Single substitutions in an antibody Fv modelled against an anti-sigma factor antagonist

The binder covers a surface of several helices and adjoining loops on an anti-sigma factor antagonist from a Solirubrobacterales bacterium. All structures and outcomes here are model predictions, and none has been tested by experiment.

Target, possibly one domain of the protein: MQSNFAVETHITGGVVRLALSGELDLVSTPALERAMDELTPEVELIIIDLRAVEFMDSTGLHGVLRAQQRAHDSSQRFALIRGGDQVQRLFELTGVAEGLTIVDSPGELVEAHGTSWRQAETET

Starting Fv: VH: QVQLVQSGAEVKKPGSSVKVSCKASGYTTTGGLIHWVRQAPGQGLEWMGWIVHLLGYPQYNEKFKGRVTITADKSTSTAYMELSSLRSEDTAVYYCARRKKSISYWGQGTTVTVSS VL: DIQMTQSPSSLSASVGDRVTITCKASQNILSRLAWYQQKPGKAPKSLISSASNLQSGVPSRFSGSGSGTDFTLTISSLQPEDFATYFCQQRFDSPPTFGQGTKVEIK

Co-folded model of the target and the binder:
């Protein structure tokens, strides 16, 4: 079965937002991993945007957890924008939600990182 | 009530390994994360890593990656932390911990002493 | 990693005193902060989650406040059983780092 999965990469300064859409599973998880492989060491914050993800299974979840560890290993911060009910129920069932930085909207990430992020953009 | 019971104290020589167990007792033992945290004498708390018990997938503090292995056995509701290539600065109390809803549960701690 | 800095490192107070301990994060962590109490030879015990949510069974003399980078734990009337070391922990980003601790001693 073939997934209609896509990763759109949005870069602003040291922040990369990977906007995922479709189904994240065994077939599509390699696309997420390739997107992570293409990020440079200068990236300070990696955001996985789950708002358009329609479905995620345990293989997809493992991919997200590997992405977090890879970011950590490179001293990069890692956050997710909250997905829909199916995705969030998977996070709750497995208990991973408390081990991930999950925010409800991009605005919460701006609030949490706003002073230093806004400062860097202004001083370009 | 959920309780976390850890294995007993250990005295180890430099260069050896230690494996600490953390058994969840009571009901509902497979969900959530088991964290491993250590505390050297007179010092603060240091996070080592966690494991998603249900998935058996660990994540590590980079400081310890390469020396620490965190595993879980779902059938016994037990998590394990193994630290290899022990040094004297690894002397500490090792804790497992998890959160269920807003309540954090900690094991009683396992003292590991590394001496010649 | 997010650095958590507590003040003071230690303090001496009398029974009945109001005690205030602060915790400062190196970046905005919203309200995702926990407080713990640790007595000698024992595991840490949860006091407060989400900056201000008192855990079940914790006396009402304990309270927490703050958001963003600056957080406070208050003991309104210190009791003999409150001699302990207190830690904050941020739960916003991995690794979920701890403050260095504040030791509360009786005068």
């Amino acid at each position: 079965m073939q997934s209609n999965f896509a990763v759109e990469t949005h870069i602003t300064g040291g922040v990369v937002r990977l906007a995922l859409s479709g189904e994240l599973d065994l077939v599509s998880t390699p696309a997420l991993e390739r997107a992570m492989d293409e990020l440079t060491p200068e990236v300070e914050l990696i955001i996985i945007d789950l708002r358009a993800v329609e479905f995620m299974d345990s293989t997809g979840l493992h991919g997200v957890l590997r992405a977090q560890q890879r970011a950590h290993d490179s001293s990069q911060r890692f956050a997710l924008i909250r997905g829909g009910d199916q995705v969030q129920r998977l996070f709750e069932l497995t208990g991973v939600a408390e081990g991930l930085t999950i925010v409800d909207s991009p605005g919460e990430l701006v609030e949490a990182h706003g002073t230093s992020w806004r400062q860097a953009e202004t001083e370009t | 009530q959920v309780q976390l019971v850890q294995s007993g104290a250990e005295v180890k020589k430099p260069g050896s390994s230690v494996k600490v167990s953390c058994k969840a007792s009571g009901y509902t033992t497979t969900g959530g994360l088991i964290h491993w945290v250590r505390q050297a004498p007179g010092q603060g708390l240091e996070w080592m890593g966690w494991i998603v018990h249900l998935l058996g997938y660990p994540q590590y503090n980079e400081k310890f990656k390469g020396r620490v292995t965190i595993t879980a056995d779902k059938s016994t509701s037990t998590a394990y932390m193994e630290l290899s290539s022990l040094r004297s600065e690894d002397t500490a109390v090792y804790y497992c911990a998890r959160r269920k809803k807003s309540i954090s549960y900690w094991g009683q701690g396992t003292t590991v002493t590394v001496s010649s | 990693d997010i650095q958590m800095t507590q003040s003071p490192s230690s303090l001496s107070a009398s029974v009945g005193d109001r005690v205030t301990i602060t915790c400062k994060a190196s970046q905005n962590i919203l309200s995702r902060l926990a407080w713990y109490q640790q007595k000698p030879g024992k595991a840490p015990k949860s006091l407060i989650s989400s900056a201000s949510n008192l855990q079940s069974g914790v006396p009402s003399r304990f309270s927490g406040s703050g958001s963003g980078t600056d957080f406070t734990l208050t003991i309104s009337s210190l009791q003999p059983e409150d001699f302990a070391t207190y830690f904050c922990q941020q739960r916003f980003d991995s690794p979920p780092t701890f403050g260095q601790g504040t030791k509360v001693e009786i005068k």

Binder residues are marked HC (heavy chain) or LC (light chain), and unmarked residues belong to the target. Numbering runs sequentially along each chain rather than by an antibody scheme. Each design is compared with the baseline, the best design so far, which is initially the starting Fv.

1. HC Tyr57→Trp ranks about level with the baseline and is not kept. Either ring at this CDR-H2 position lies against helical His62, Leu65 and Arg66, suggesting that both supply the broad face this patch accepts.

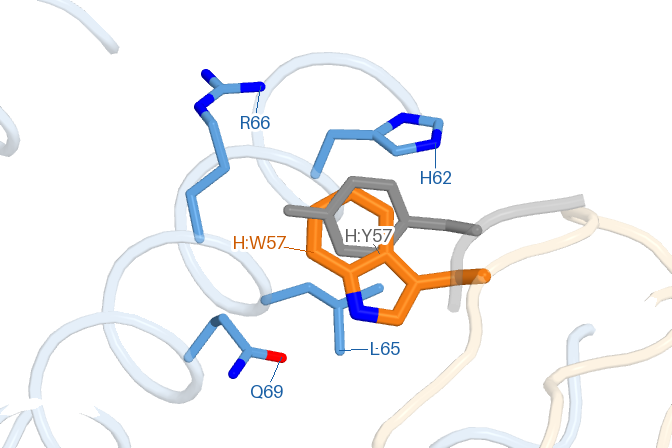
HC Tyr57→Trp beside His62, Leu65 and Arg66, with the old side chain gray, the new one orange and target residues blue. The close-ups each come from a single predicted structure, whose polar contacts are dashed; the discussion ignores those that don't recur across predictions.

2. HC Trp50→Ile comes out far behind in the prediction. The CDR-H2 tryptophan rests on Gly99, whereas the variant cannot be placed reliably. Glycine leaves backbone exposed, which a flat ring may cover better than a branched side chain.

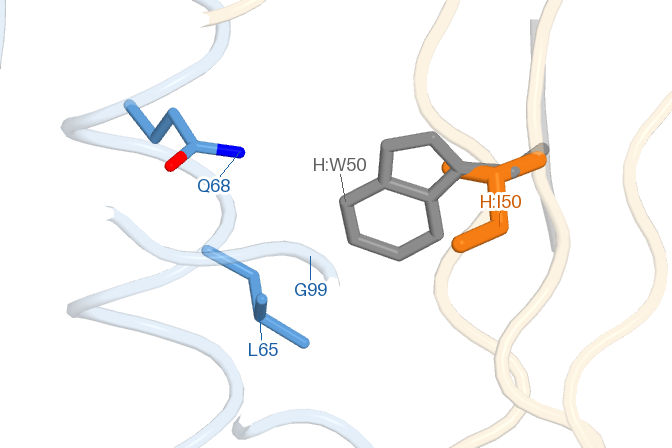
HC Trp50→Ile, laid onto the baseline pose, near Leu65, Gln68 and Gly99.

3. HC Leu33→Gln ranks much lower, with no dependable pose. In CDR-H1, the leucine contacts Gly95, Val96 and Glu98. Glutamine is of similar size, but its amide is probably costly to bury here without hydrogen-bond partners.

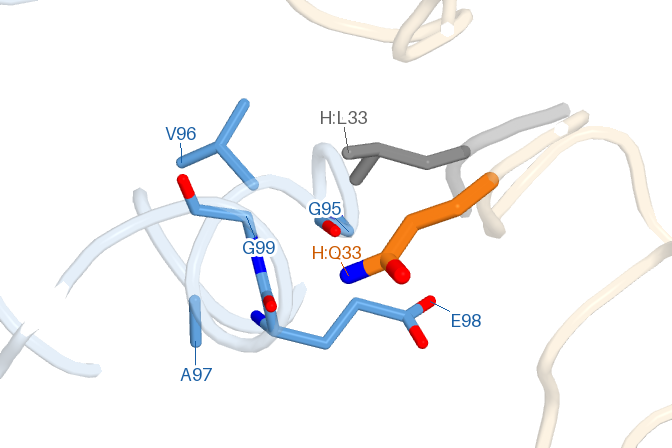
HC Leu33→Gln, laid onto the baseline pose, beside Gly95, Val96 and Glu98.

4. LC Leu30→Met falls well behind the baseline. The CDR-L1 leucine sits against helical Glu111 and Ala112, and the variant's placement is uncertain. Both side chains are hydrophobic, so leucine's shape may matter.

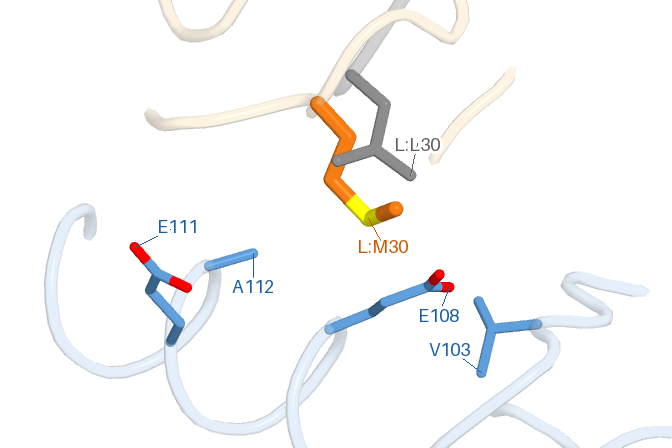
LC Leu30→Met near Glu108, Glu111 and Ala112.

5. LC Asn28→Trp leaves the ranking essentially unchanged and is set aside. The CDR-L1 asparagine touches Glu111 and Ala112 and hydrogen-bonds to the Glu111 backbone. Tryptophan lies against Glu108 instead, while LC Leu30 and LC Phe92 lose some contacts and HC Arg99 gains a bond to the Glu98 backbone. The gains and losses appear to cancel.

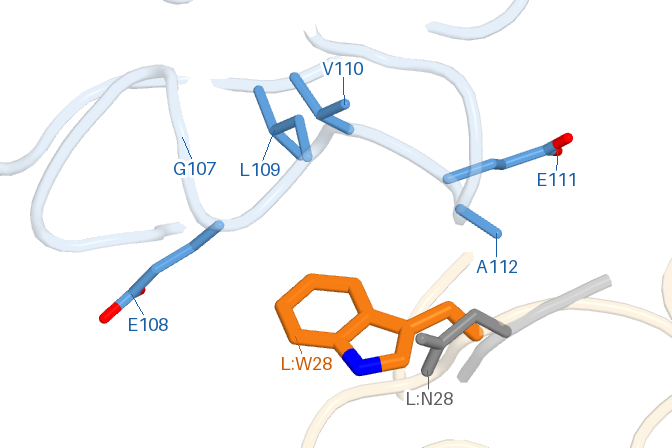
LC Asn28→Trp beside Glu108, Glu111 and Ala112.

6. HC Trp50→Leu ranks far lower. As with isoleucine, no trustworthy pose emerges, so hydrophobicity alone seems unable to replace the ring over Gly99.

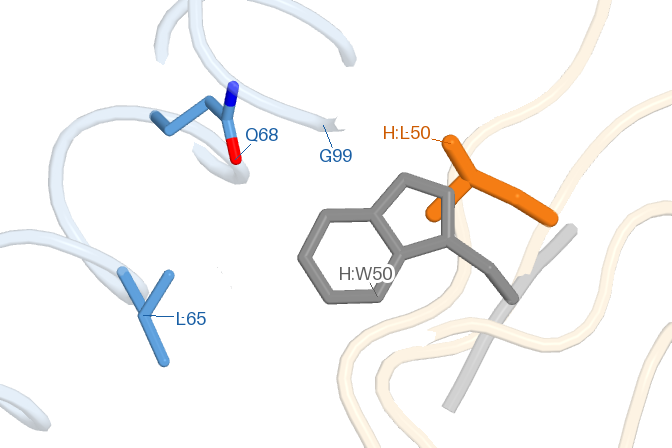
HC Trp50→Leu near Leu65, Gln68 and Gly99.

7. HC Leu54→Tyr ties, roughly, with the baseline and is not retained. Leucine in this CDR-H2 position contacts Thr94, which tyrosine only grazes. That contact probably contributes little.

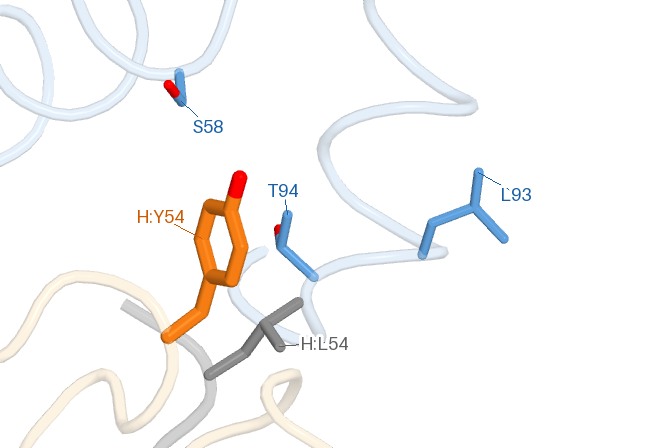
HC Leu54→Tyr near Ser58, Leu93 and Thr94.

8. LC Leu30→Thr comes out behind in the prediction. The shorter, more polar threonine gives up Glu111 and Ala112 and only brushes Glu108. New backbone hydrogen bonds from HC Lys101 and HC Ser102 to Glu98 do not compensate. Together with methionine, this suggests a need for both leucine's reach and its shape.

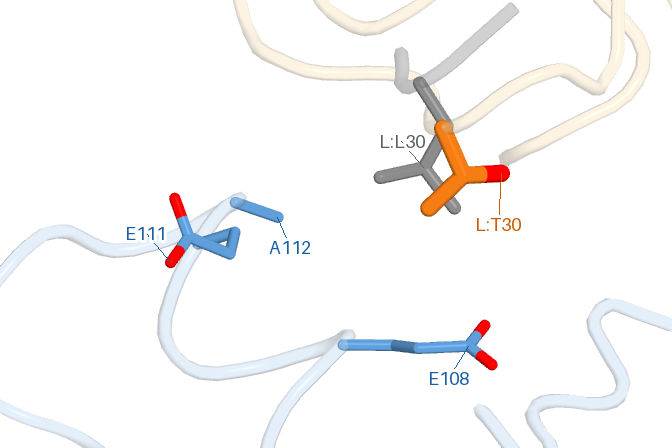
LC Leu30→Thr near Glu108, Glu111 and Ala112.

9. HC Leu55→Gln drops far down the ranking. The CDR-H2 leucine nestles against Leu61 and His62, while the variant has no convincing placement. As at HC position 33, a polar amide seems poorly suited to a largely nonpolar contact.

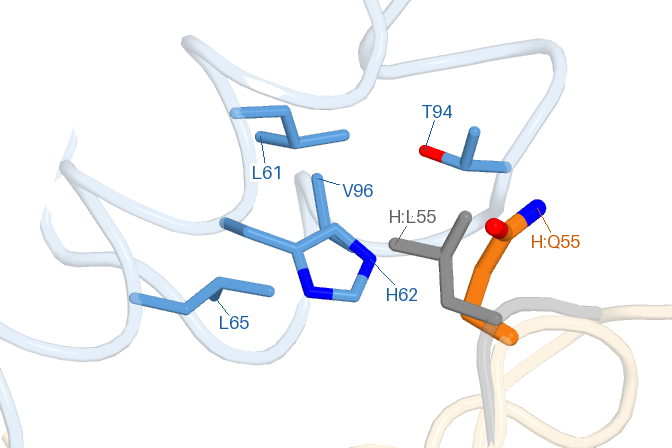
HC Leu55→Gln, laid onto the baseline pose, near Leu61, His62 and Leu65.

10. LC Ser94→Lys ranks higher and becomes the baseline. The CDR-L3 serine scarcely reaches His72, but the longer lysine lies against it. Hydrogen bonds also form from HC Tyr57 to His62 and from the HC Pro58 backbone to Gln69, while LC Asn28 loses its bond to Glu111. The gain may reflect this wider adjustment as much as the added reach.

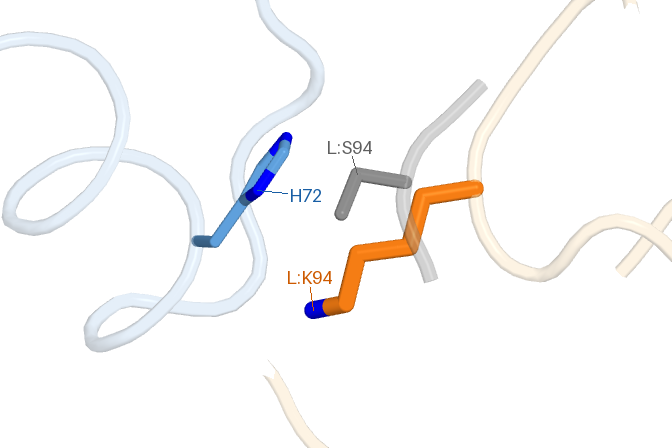
LC Ser94→Lys beside His72.

11. LC Phe92→Leu makes no appreciable difference to the ranking, and phenylalanine stays. The ring's contact with Val103 disappears, as does the bond from LC Asp93 to Thr101. This CDR-L3 position keeps its own backbone hydrogen bond to Thr101, which may matter more than its ring.

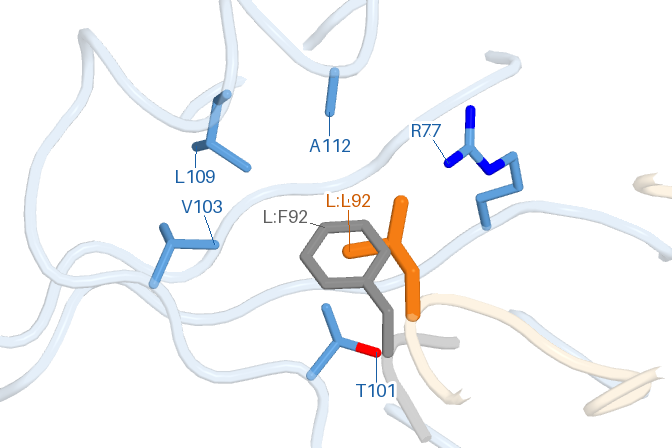
LC Phe92→Leu near Thr101, Val103 and Ala112.

12. LC Asp93→Trp comes out ahead in the prediction and is carried forward. The CDR-L3 aspartate forms a salt bridge with Arg77 and a hydrogen bond to Thr101. Tryptophan gives up both and spreads across Leu45 and Arg77, on the target's strands, as well as Ala112 and His113. LC Gln27 now hydrogen-bonds to Arg77, the HC Tyr60 backbone bonds to His72, and LC Asn28 regains its bond to Glu111. Covering this partly hydrophobic patch is probably worth more than an ion pair that must compete with water.

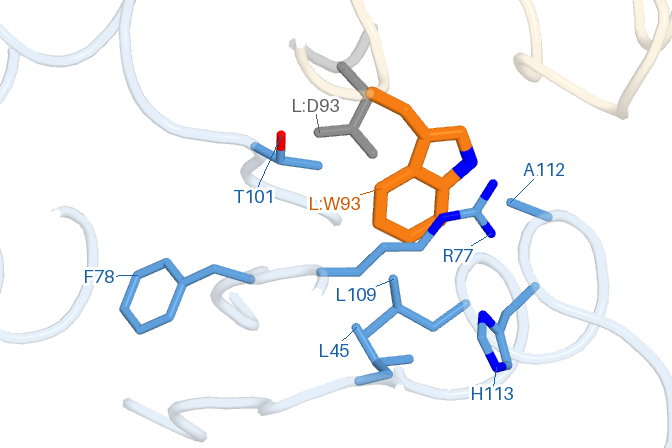
LC Asp93→Trp among Leu45, Arg77, Thr101, Ala112 and His113.

13. LC Arg32→Phe ranks substantially lower. The CDR-L1 arginine hydrogen-bonds to the backbone of Ile102, in a loop. Phenylalanine has no side-chain donor and makes only marginal contact. LC Leu30 also loses Glu108 and LC Trp93 loses His113, so the arginine may help hold its neighbors in place.

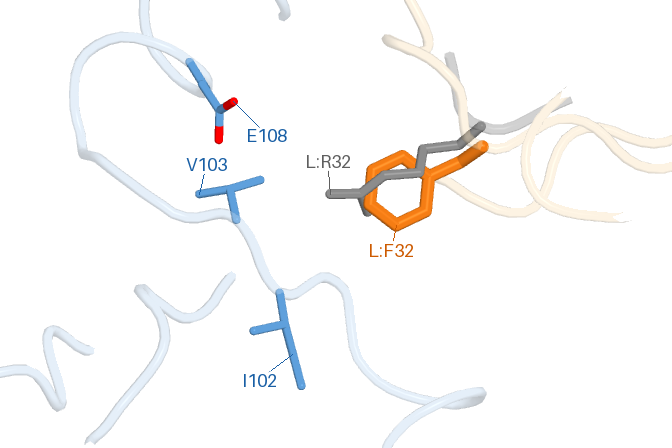
LC Arg32→Phe near Ile102, Val103 and Glu108.

14. HC Trp50→His moves ahead in the prediction and becomes the baseline. Histidine hardly meets Gly99, so direct contact does not explain the gain. Elsewhere, HC Leu33 recovers contact with Glu98, and LC Trp93 shifts from Ala112 and His113 to Ala79 and Leu109. Unlike isoleucine and leucine, which were tried on an earlier baseline, histidine keeps a flat ring with a polar nitrogen. It may preserve local structure while its smaller size lets the interface settle.

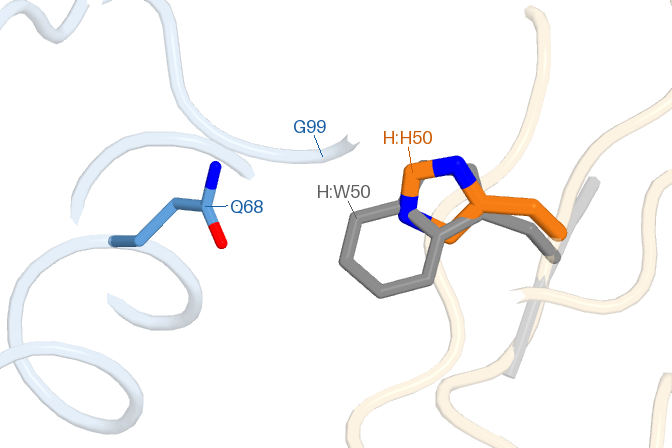
HC Trp50→His near Gln68 and Gly99.

15. HC Arg99→Leu ranks about the same and is not adopted. The CDR-H3 arginine lies against Glu98 and forms a salt bridge with it, whereas leucine is almost out of reach. The ion pair apparently adds little to predicted binding.

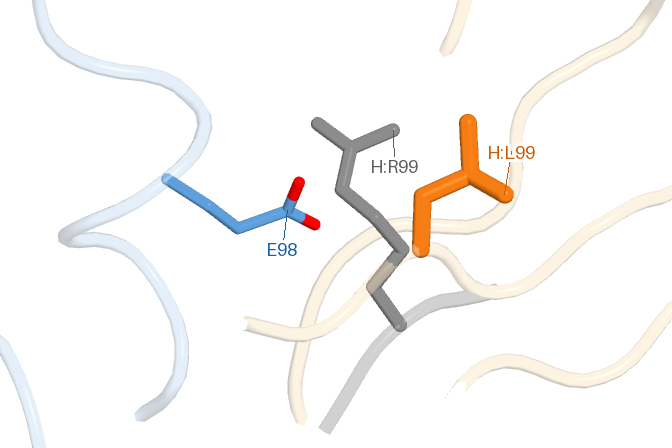
HC Arg99→Leu beside Glu98.

16. HC Val52→Glu ranks below the baseline. Both side chains at this CDR-H2 position contact Val96, but glutamate brings a charge to a nonpolar partner, probably at the cost of shedding water. Nearby contacts also rearrange, with HC Leu33 losing Gly99 and HC Gln59 losing His72.

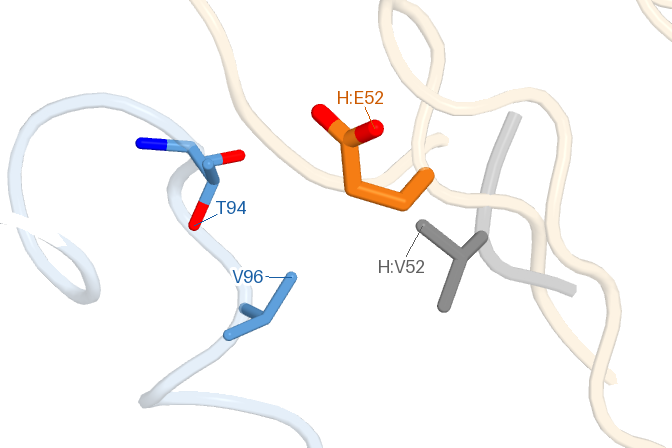
HC Val52→Glu near Thr94 and Val96.

Design 14 is the best overall and ranks far above the starting Fv, with a confidently predicted interface. It carries HC Trp50→His and LC Asp93→Trp/Ser94→Lys. In this model, LC Lys94 hydrogen-bonds to the Gly99 backbone, so its earlier contact with His72 is not a fixed feature.

Final Fv: VH: QVQLVQSGAEVKKPGSSVKVSCKASGYTTTGGLIHWVRQAPGQGLEWMGHIVHLLGYPQYNEKFKGRVTITADKSTSTAYMELSSLRSEDTAVYYCARRKKSISYWGQGTTVTVSS VL: DIQMTQSPSSLSASVGDRVTITCKASQNILSRLAWYQQKPGKAPKSLISSASNLQSGVPSRFSGSGSGTDFTLTISSLQPEDFATYFCQQRFWKPPTFGQGTKVEIK

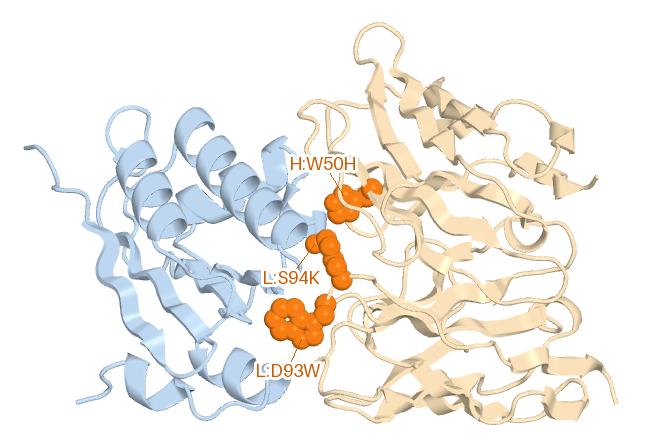
The final complex, with the target pale blue, the binder pale orange and side chains that differ from the start as orange spheres.

Against this target, the predictions favor nonpolar side chains at HC 33, 52 and 55, where leucine, valine and leucine meet the stretch from Val96 to Gly99 and the helix bearing His62. They favor an aromatic ring at HC 57 and a flat ring at HC 50, with histidine the best tried. On the light chain they favor leucine at LC 30 against the Ala112 helix, arginine at LC 32 to bond with the Ile102 backbone, tryptophan at LC 93 over Leu45 and Arg77, and the long lysine at LC 94.

HC 54, HC 99, LC 28 and LC 92 each tolerate the one alternative tried, and neither the Arg77 nor the Glu98 salt bridge appears essential. The predictions disfavor polar or charged groups at the nonpolar heavy-chain contacts, branched aliphatic residues at HC 50, methionine or threonine at LC 30, and loss of the hydrogen-bond donor at LC 32.